The starting design is an 86-residue minibinder with three helices, and it has no reliably predicted position on its target, a GTP-binding protein from Eubacteriales (possibly a single domain of it). Nothing here is measured in a lab: structures and outcomes alike are computed.

Target sequence: MAKKGITVGLNINNKSEDFNELMIELENLCSACDIDVVGSITQNAKQVNRAFYIGTGKVEEILNLIKKENIEIVIFYNELSTSQLKNLEEKLNCEIIDRTALILDIFAQRAKN

Starting design: NEEDEEEIRLVIKQARKILKMLEELSKNNKNAKEDIKEAERKLDEFEDLMRKGASEEEIREAMSEIVELMKRLKKKRRAAKDEEQQ

The two are predicted to dock like this:
């Protein structure tokens, strides 16, 4: 049974010209983990929010989407600090992982047995 | 197993992109740079094993080494980010 998920990414100072392509690649990784990505949320920003990585308005947008669509997991393109991860988990009441954790999960899954 | 091989190739591609990102973020951290080089070597060895048709055991051992090394890199990066927030 695939988990219903969304991807989230922050494009800081528009440093990634092909950011949409990067988000599509993230979605492909999610498919490798049986995550059914039903939405993608991006934000252009000049700086990172210390508490949540993304802006608080975007956090509220995501929370509403989680409730409306029964989202089970949120996958961040960007690297989250330990405190950001915990704050997002508490605020969104949802499983939160980032891209590196996703890749580690895929490798660990393939390394068993 | 062709679906598994394609997924593994995708994951390797993304792992290399993450290592490149970590290299950029860690330019002044000598210890992190050496861990990143080791991870890239392990990925090269893994791809070589796949190309040669190595045994399933050899492939699993190589994957486990990559996982351990990348976990170490991620732990160090998160610790560095947490300290920067102070």
């Amino acid at each position: 049974m695939a988990k219903k998920g969304i991807t989230v990414g922050l494009n800081i100072n528009n440093k990634s010209e092909d950011f949409n392509e990067l988000m599509i690649e993230l979605e492909n990784l999610c498919s490798a983990c049986d995550i059914d990505v039903v939405g993608s949320i991006t934000q252009n920003a000049k700086q990172v929010n210390r508490a949540f990585y993304i802006g608080t308005g975007k956090v509220e947008e995501i929370l509403n989407l989680i409730k409306k669509e029964n989202i089970e997991i949120v996958i961040f393109y960007n690297e989250l600090s330990t405190s950001q991860l915990k704050n997002l988990e508490e605020k969104l009441n949802c499983e939160i992982i980032d891209r590196t954790a996703l890749i580690l999960d895929i490798f660990a899954q393939r390394a068993k047995n | 197993n062709e679906e598994d091989e394609e997924e593994i190739r995708l994951v390797i591609k993304q792992a290399r992109k993450i290592l490149k990102m970590l290299e950029e973020l860690s330019k002044n951290n000598k210890n992190a740079k050496e861990d990143i080089k080791e991870a890239e070597r392990k990925l090269d060895e893994f791809e070589d094993l796949m190309r040669k048709g190595a045994s399933e055991e050899e492939i699993r051992e190589a994957m486990s080494e990559i996982v351990e090394l990348m976990k170490r890199l991620k732990k160090k990066r998160r610790a560095a980010k947490d300290e920067e927030q102070q």

Each mutant is built on, and compared with, the best design so far, called the reference. All mutations are in the binder.

With L10K+Q14R, the binder is predicted to hold the target more loosely. Both mutations add positive charge to helix 1, and one removes a hydrophobic side chain. Neither design has a dependable placement, so contacts cannot explain the loss, and the pair is dropped.

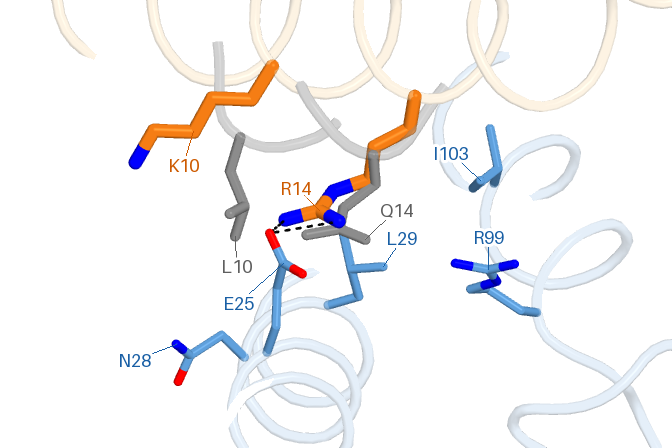
Q14R and L10K near target E25, N28, L29, R99 and I103, with old side chains in gray, new ones in orange and target residues in blue. Throughout, dashed lines are the polar contacts of just the one model drawn; only those that persist from model to model count as bonds in the text.

The I66M+K74R mutant is expected to bind about as well as the reference. It does take up a defined position: in helix 3, M66 rests on target F107, while R74 forms a salt bridge with target D98 and lies against T100 and A101. These plausible contacts bring no predicted advantage, and the starting design remains the reference.

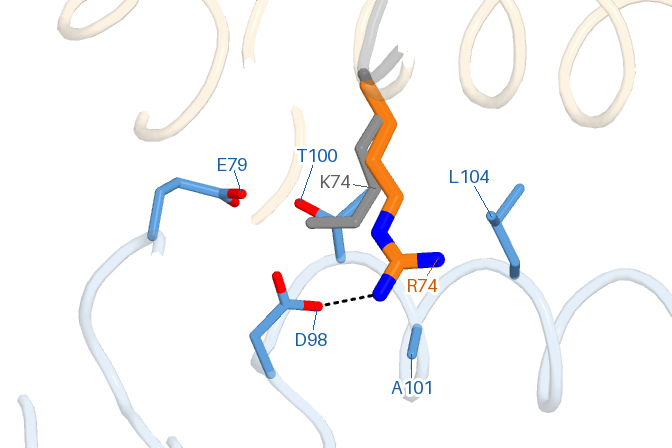
K74R with target E79, D98, T100, A101 and L104.

Under M70K, predicted affinity falls. A hydrophobic side chain in helix 3 becomes a charged one, which would be costly if buried. That is only an inference, since the binder's placement is uncertain before and after. M70 stays.

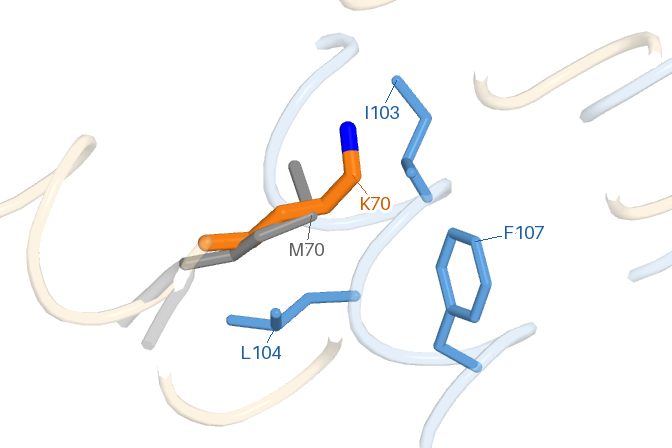
M70K with target I103, L104 and F107.

With R60Y, the binder is modelled to hold the target much as the reference does. Exchanging a positive charge for an aromatic ring in helix 3 leaves it without a settled position, so there are no contacts to compare. R60 is kept.

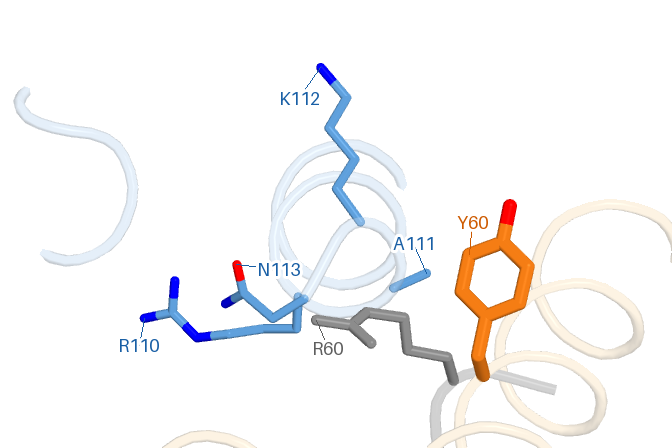
R60Y with target R110, A111, K112 and N113.

The I12F+K71F mutant is predicted to bind worse. It adds a bulky ring to each of helices 1 and 3, but still finds no clear placement. The loss cannot be assigned to either mutation, and both are discarded.

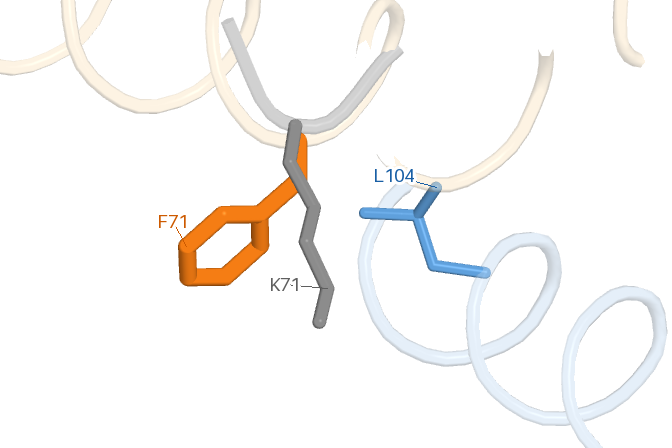
K71F beside target L104.

Through M63A, predicted affinity rises sharply. Where the reference has no dependable position, this mutant settles with A63, in helix 3, against target F107, R110 and A111. The likely explanation is fit: methionine may be too long for this spot, whereas alanine's methyl group lets the two helices come close. This mutant becomes the reference.

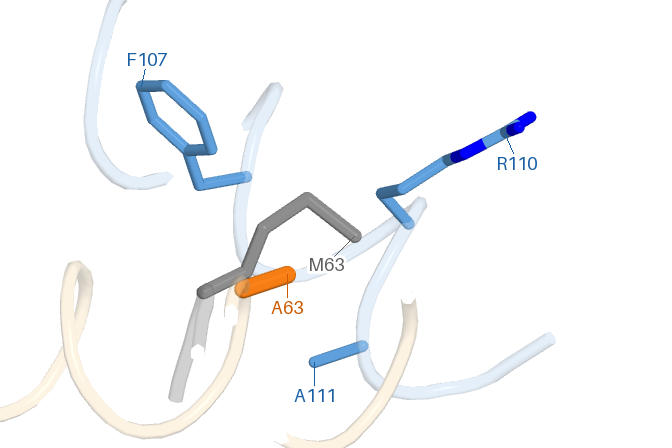
M63A with target F107, R110 and A111.

With L10H, modelled binding is about as tight as before. L10, in helix 1, leans on target N28, and the more polar histidine makes no lasting contact. That contact appears to contribute little, and L10 stays.

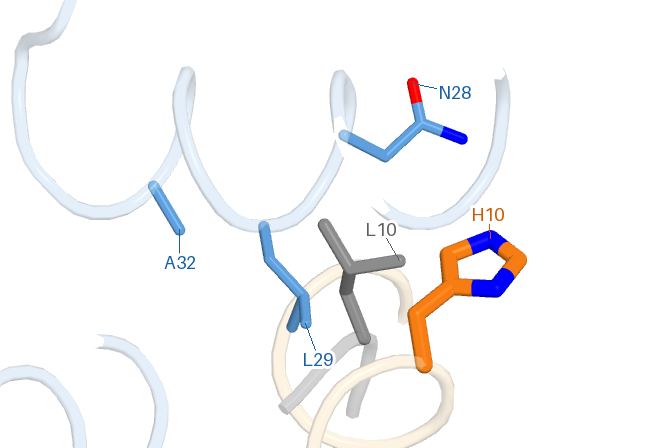
L10H with target N28, L29 and A32.

The A79V mutant is also expected to bind about the same. Neither side chain at this helix 3 position consistently reaches the target, so the extra hydrophobic bulk presumably has nothing to work on. The reference is unchanged.

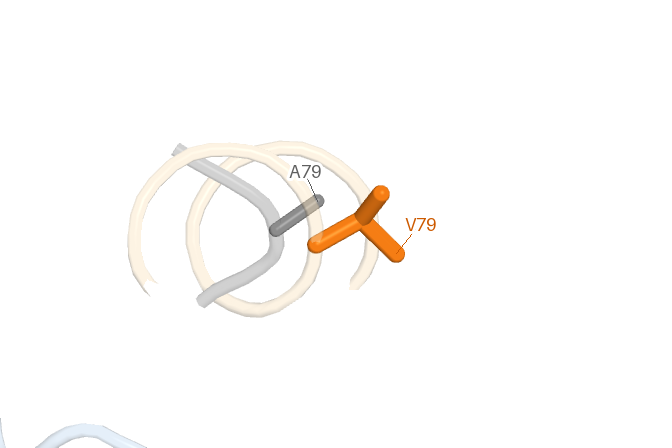
A79V, with no target residue near enough to draw.

Under D82N, predicted affinity drops. Near the end of helix 3, both aspartate and asparagine hydrogen-bond to target T82, including its backbone, and the mutant even gains a salt bridge from binder D4 to target R110. The contacts do not account for the loss, though a charged carboxylate may accept those hydrogen bonds more strongly than a neutral amide. D82 is retained.

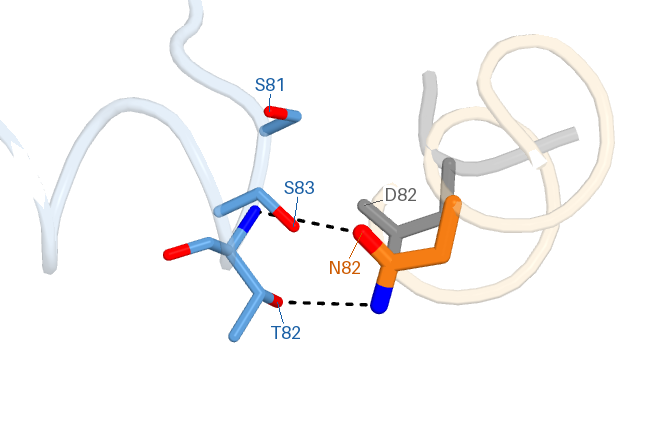
D82N with target S81, T82 and S83.

With R60I, the binder is predicted to hold the target more loosely. R60 lies along target A111, K112 and N113 and hydrogen-bonds to the backbone of N113. Isoleucine still touches A111 and N113 but loses K112 and the hydrogen bond, and a new salt bridge from binder D4 to target R110 does not compensate. A long, polar side chain seems to suit this spot, although the neutral R60Y result, from a binder with no settled position, cannot confirm it. R60 stays.

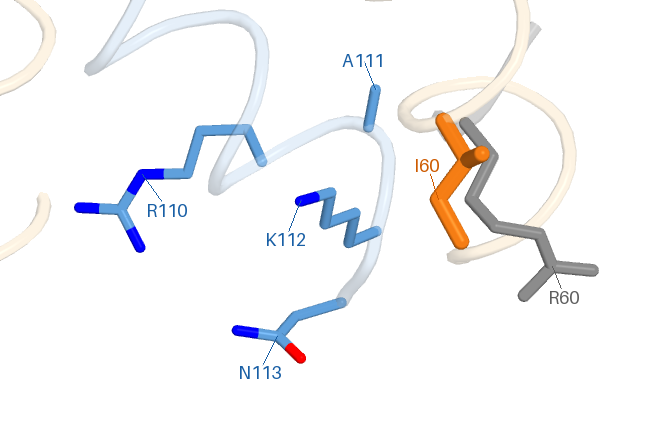
R60I with target R110, A111, K112 and N113.

The V11D mutant is expected to bind far worse. V11, in helix 1, sits against target I106 and F107, and with aspartate there the binder no longer has a reliable placement. Burying a carboxylate against these hydrophobic side chains probably costs too much, so valine is kept.

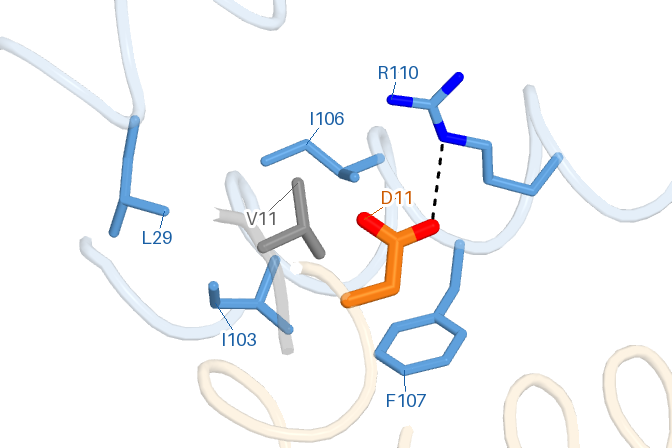
V11D with target L29, I103, I106, F107 and R110.

Through E7Q+K81M, predicted affinity rises. In helix 1, Q7 rests on target A32 as glutamate did, but without the charge. In helix 3, M81 gives up lysine's hydrogen bond to the backbone of target E79, keeps contact with E79 and S81, and adds L80. Closer nonpolar packing on that loop could help, as could a neutral residue beside A32, but the two effects cannot be separated. Both mutations enter the reference.

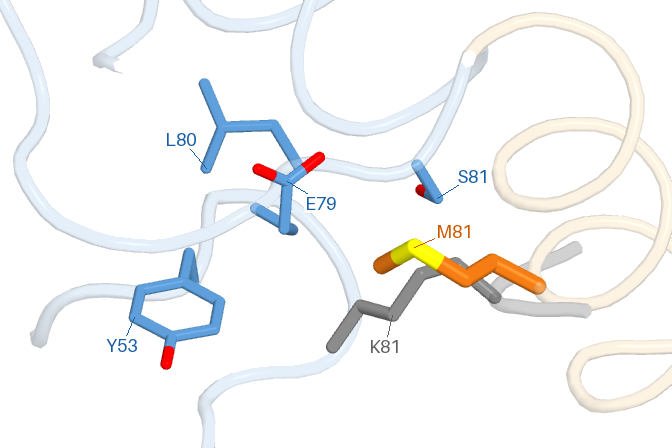
K81M with target Y53, E79, L80 and S81.

With K71E, modelled binding matches the reference. Lysine and glutamate both lie against target L104 from helix 3, presumably through their hydrocarbon stems, so the sign of the charge seems unimportant. K71 stays.

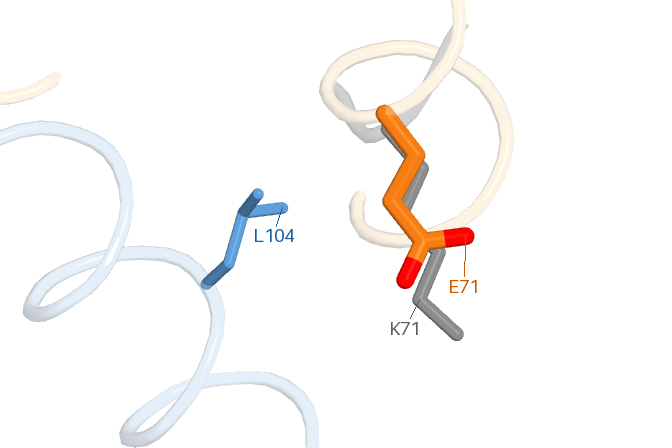
K71E beside target L104.

The R78F mutant is predicted to bind worse. From helix 3, R78 forms a salt bridge with target D98, hydrogen-bonds to the backbone of L80 and lies against S81 and T82. Phenylalanine keeps only the S81 contact. Binder K74 gains a salt bridge with target E79, but that apparently cannot replace arginine's polar network, and R78 is retained.

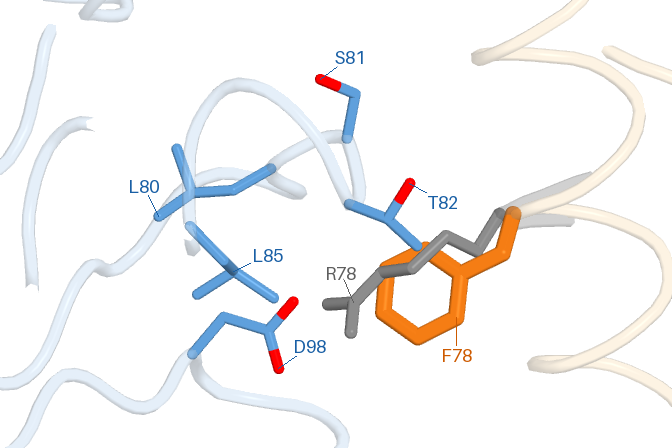
R78F with target L80, S81, T82, L85 and D98.

Under E3L, predicted affinity increases. E3, in the loop before helix 1, has no persistent contact, whereas leucine reaches target A32 and I106. Target R110 also gains packing from binder F46 and I59 and a salt bridge with binder E56. Leucine probably extends the hydrophobic interface, and the contacts at R110 may share the credit. E3L joins the reference.

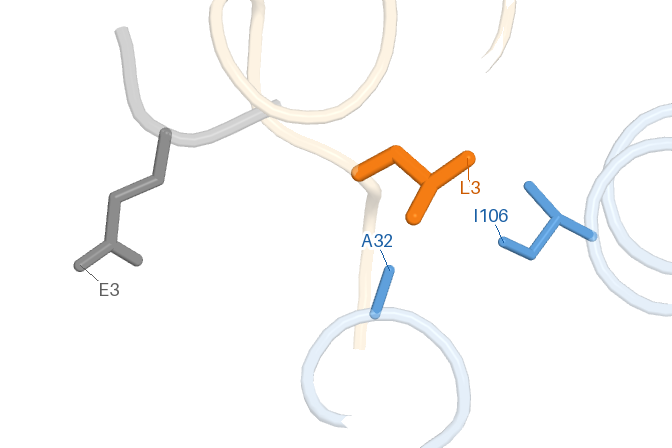
E3L with target A32 and I106, the old binder laid onto the new pose.

With K71R, the binder is expected to hold the target just as the reference does. Arginine lies on target L104 as lysine does, and an added contact between binder V11 and target L29 makes no evident difference. As with glutamate, the position tolerates another long, charged side chain. K71 is kept.

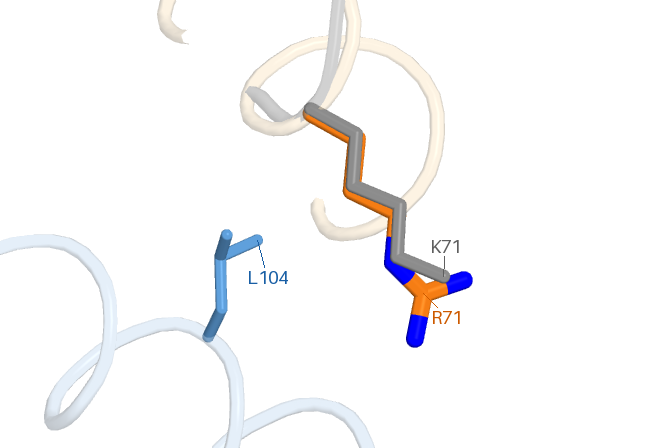
K71R beside target L104.

The best design carries E3L+E7Q+M63A+K81M. It has a confidently modelled interface and is predicted to bind far better than the start.

Final design: NELDEEQIRLVIKQARKILKMLEELSKNNKNAKEDIKEAERKLDEFEDLMRKGASEEEIREAASEIVELMKRLKKKRRAAMDEEQQ

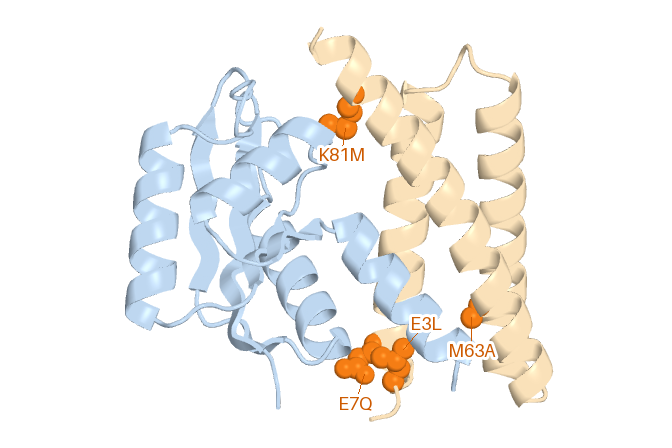
The final complex, with the target in pale blue, the binder in pale orange and the side chains that differ from the start as orange spheres.

The predictions favor a binder that covers the target's hydrophobic helical face at I103, L104, I106 and F107, together with nearby L29 and A32. The clearest preferences are a small side chain at binder position 63, against target F107, R110 and A111, and a nonpolar one at 11, against I106 and F107. Leucine at 3 extends that coverage. Binder I18, L43, F46, I66, V67 and M70 also pack on this face, though their individual contributions there are not established.

Around this core, the predictions favor specific polar partners: binder R78 for target D98 and the L80 backbone, D82 for target T82, and R60 for the backbone of target N113. Q7 and M81 are supported only as a pair. The final model also pairs binder K13 and K17 with target E25, Q14 with target E25 and R99, K74 with target D98, and E56 with target R110, none of them tested alone.

The changes to avoid, on these predictions, are methionine's bulk at binder position 63, a negative charge at 11, lysine at 70, a neutral amide at 82, and hydrophobic replacements that strip the polar contacts from 60 or 78. Positions 10, 71 and 79 tolerate the single substitutions tried, with no predicted gain.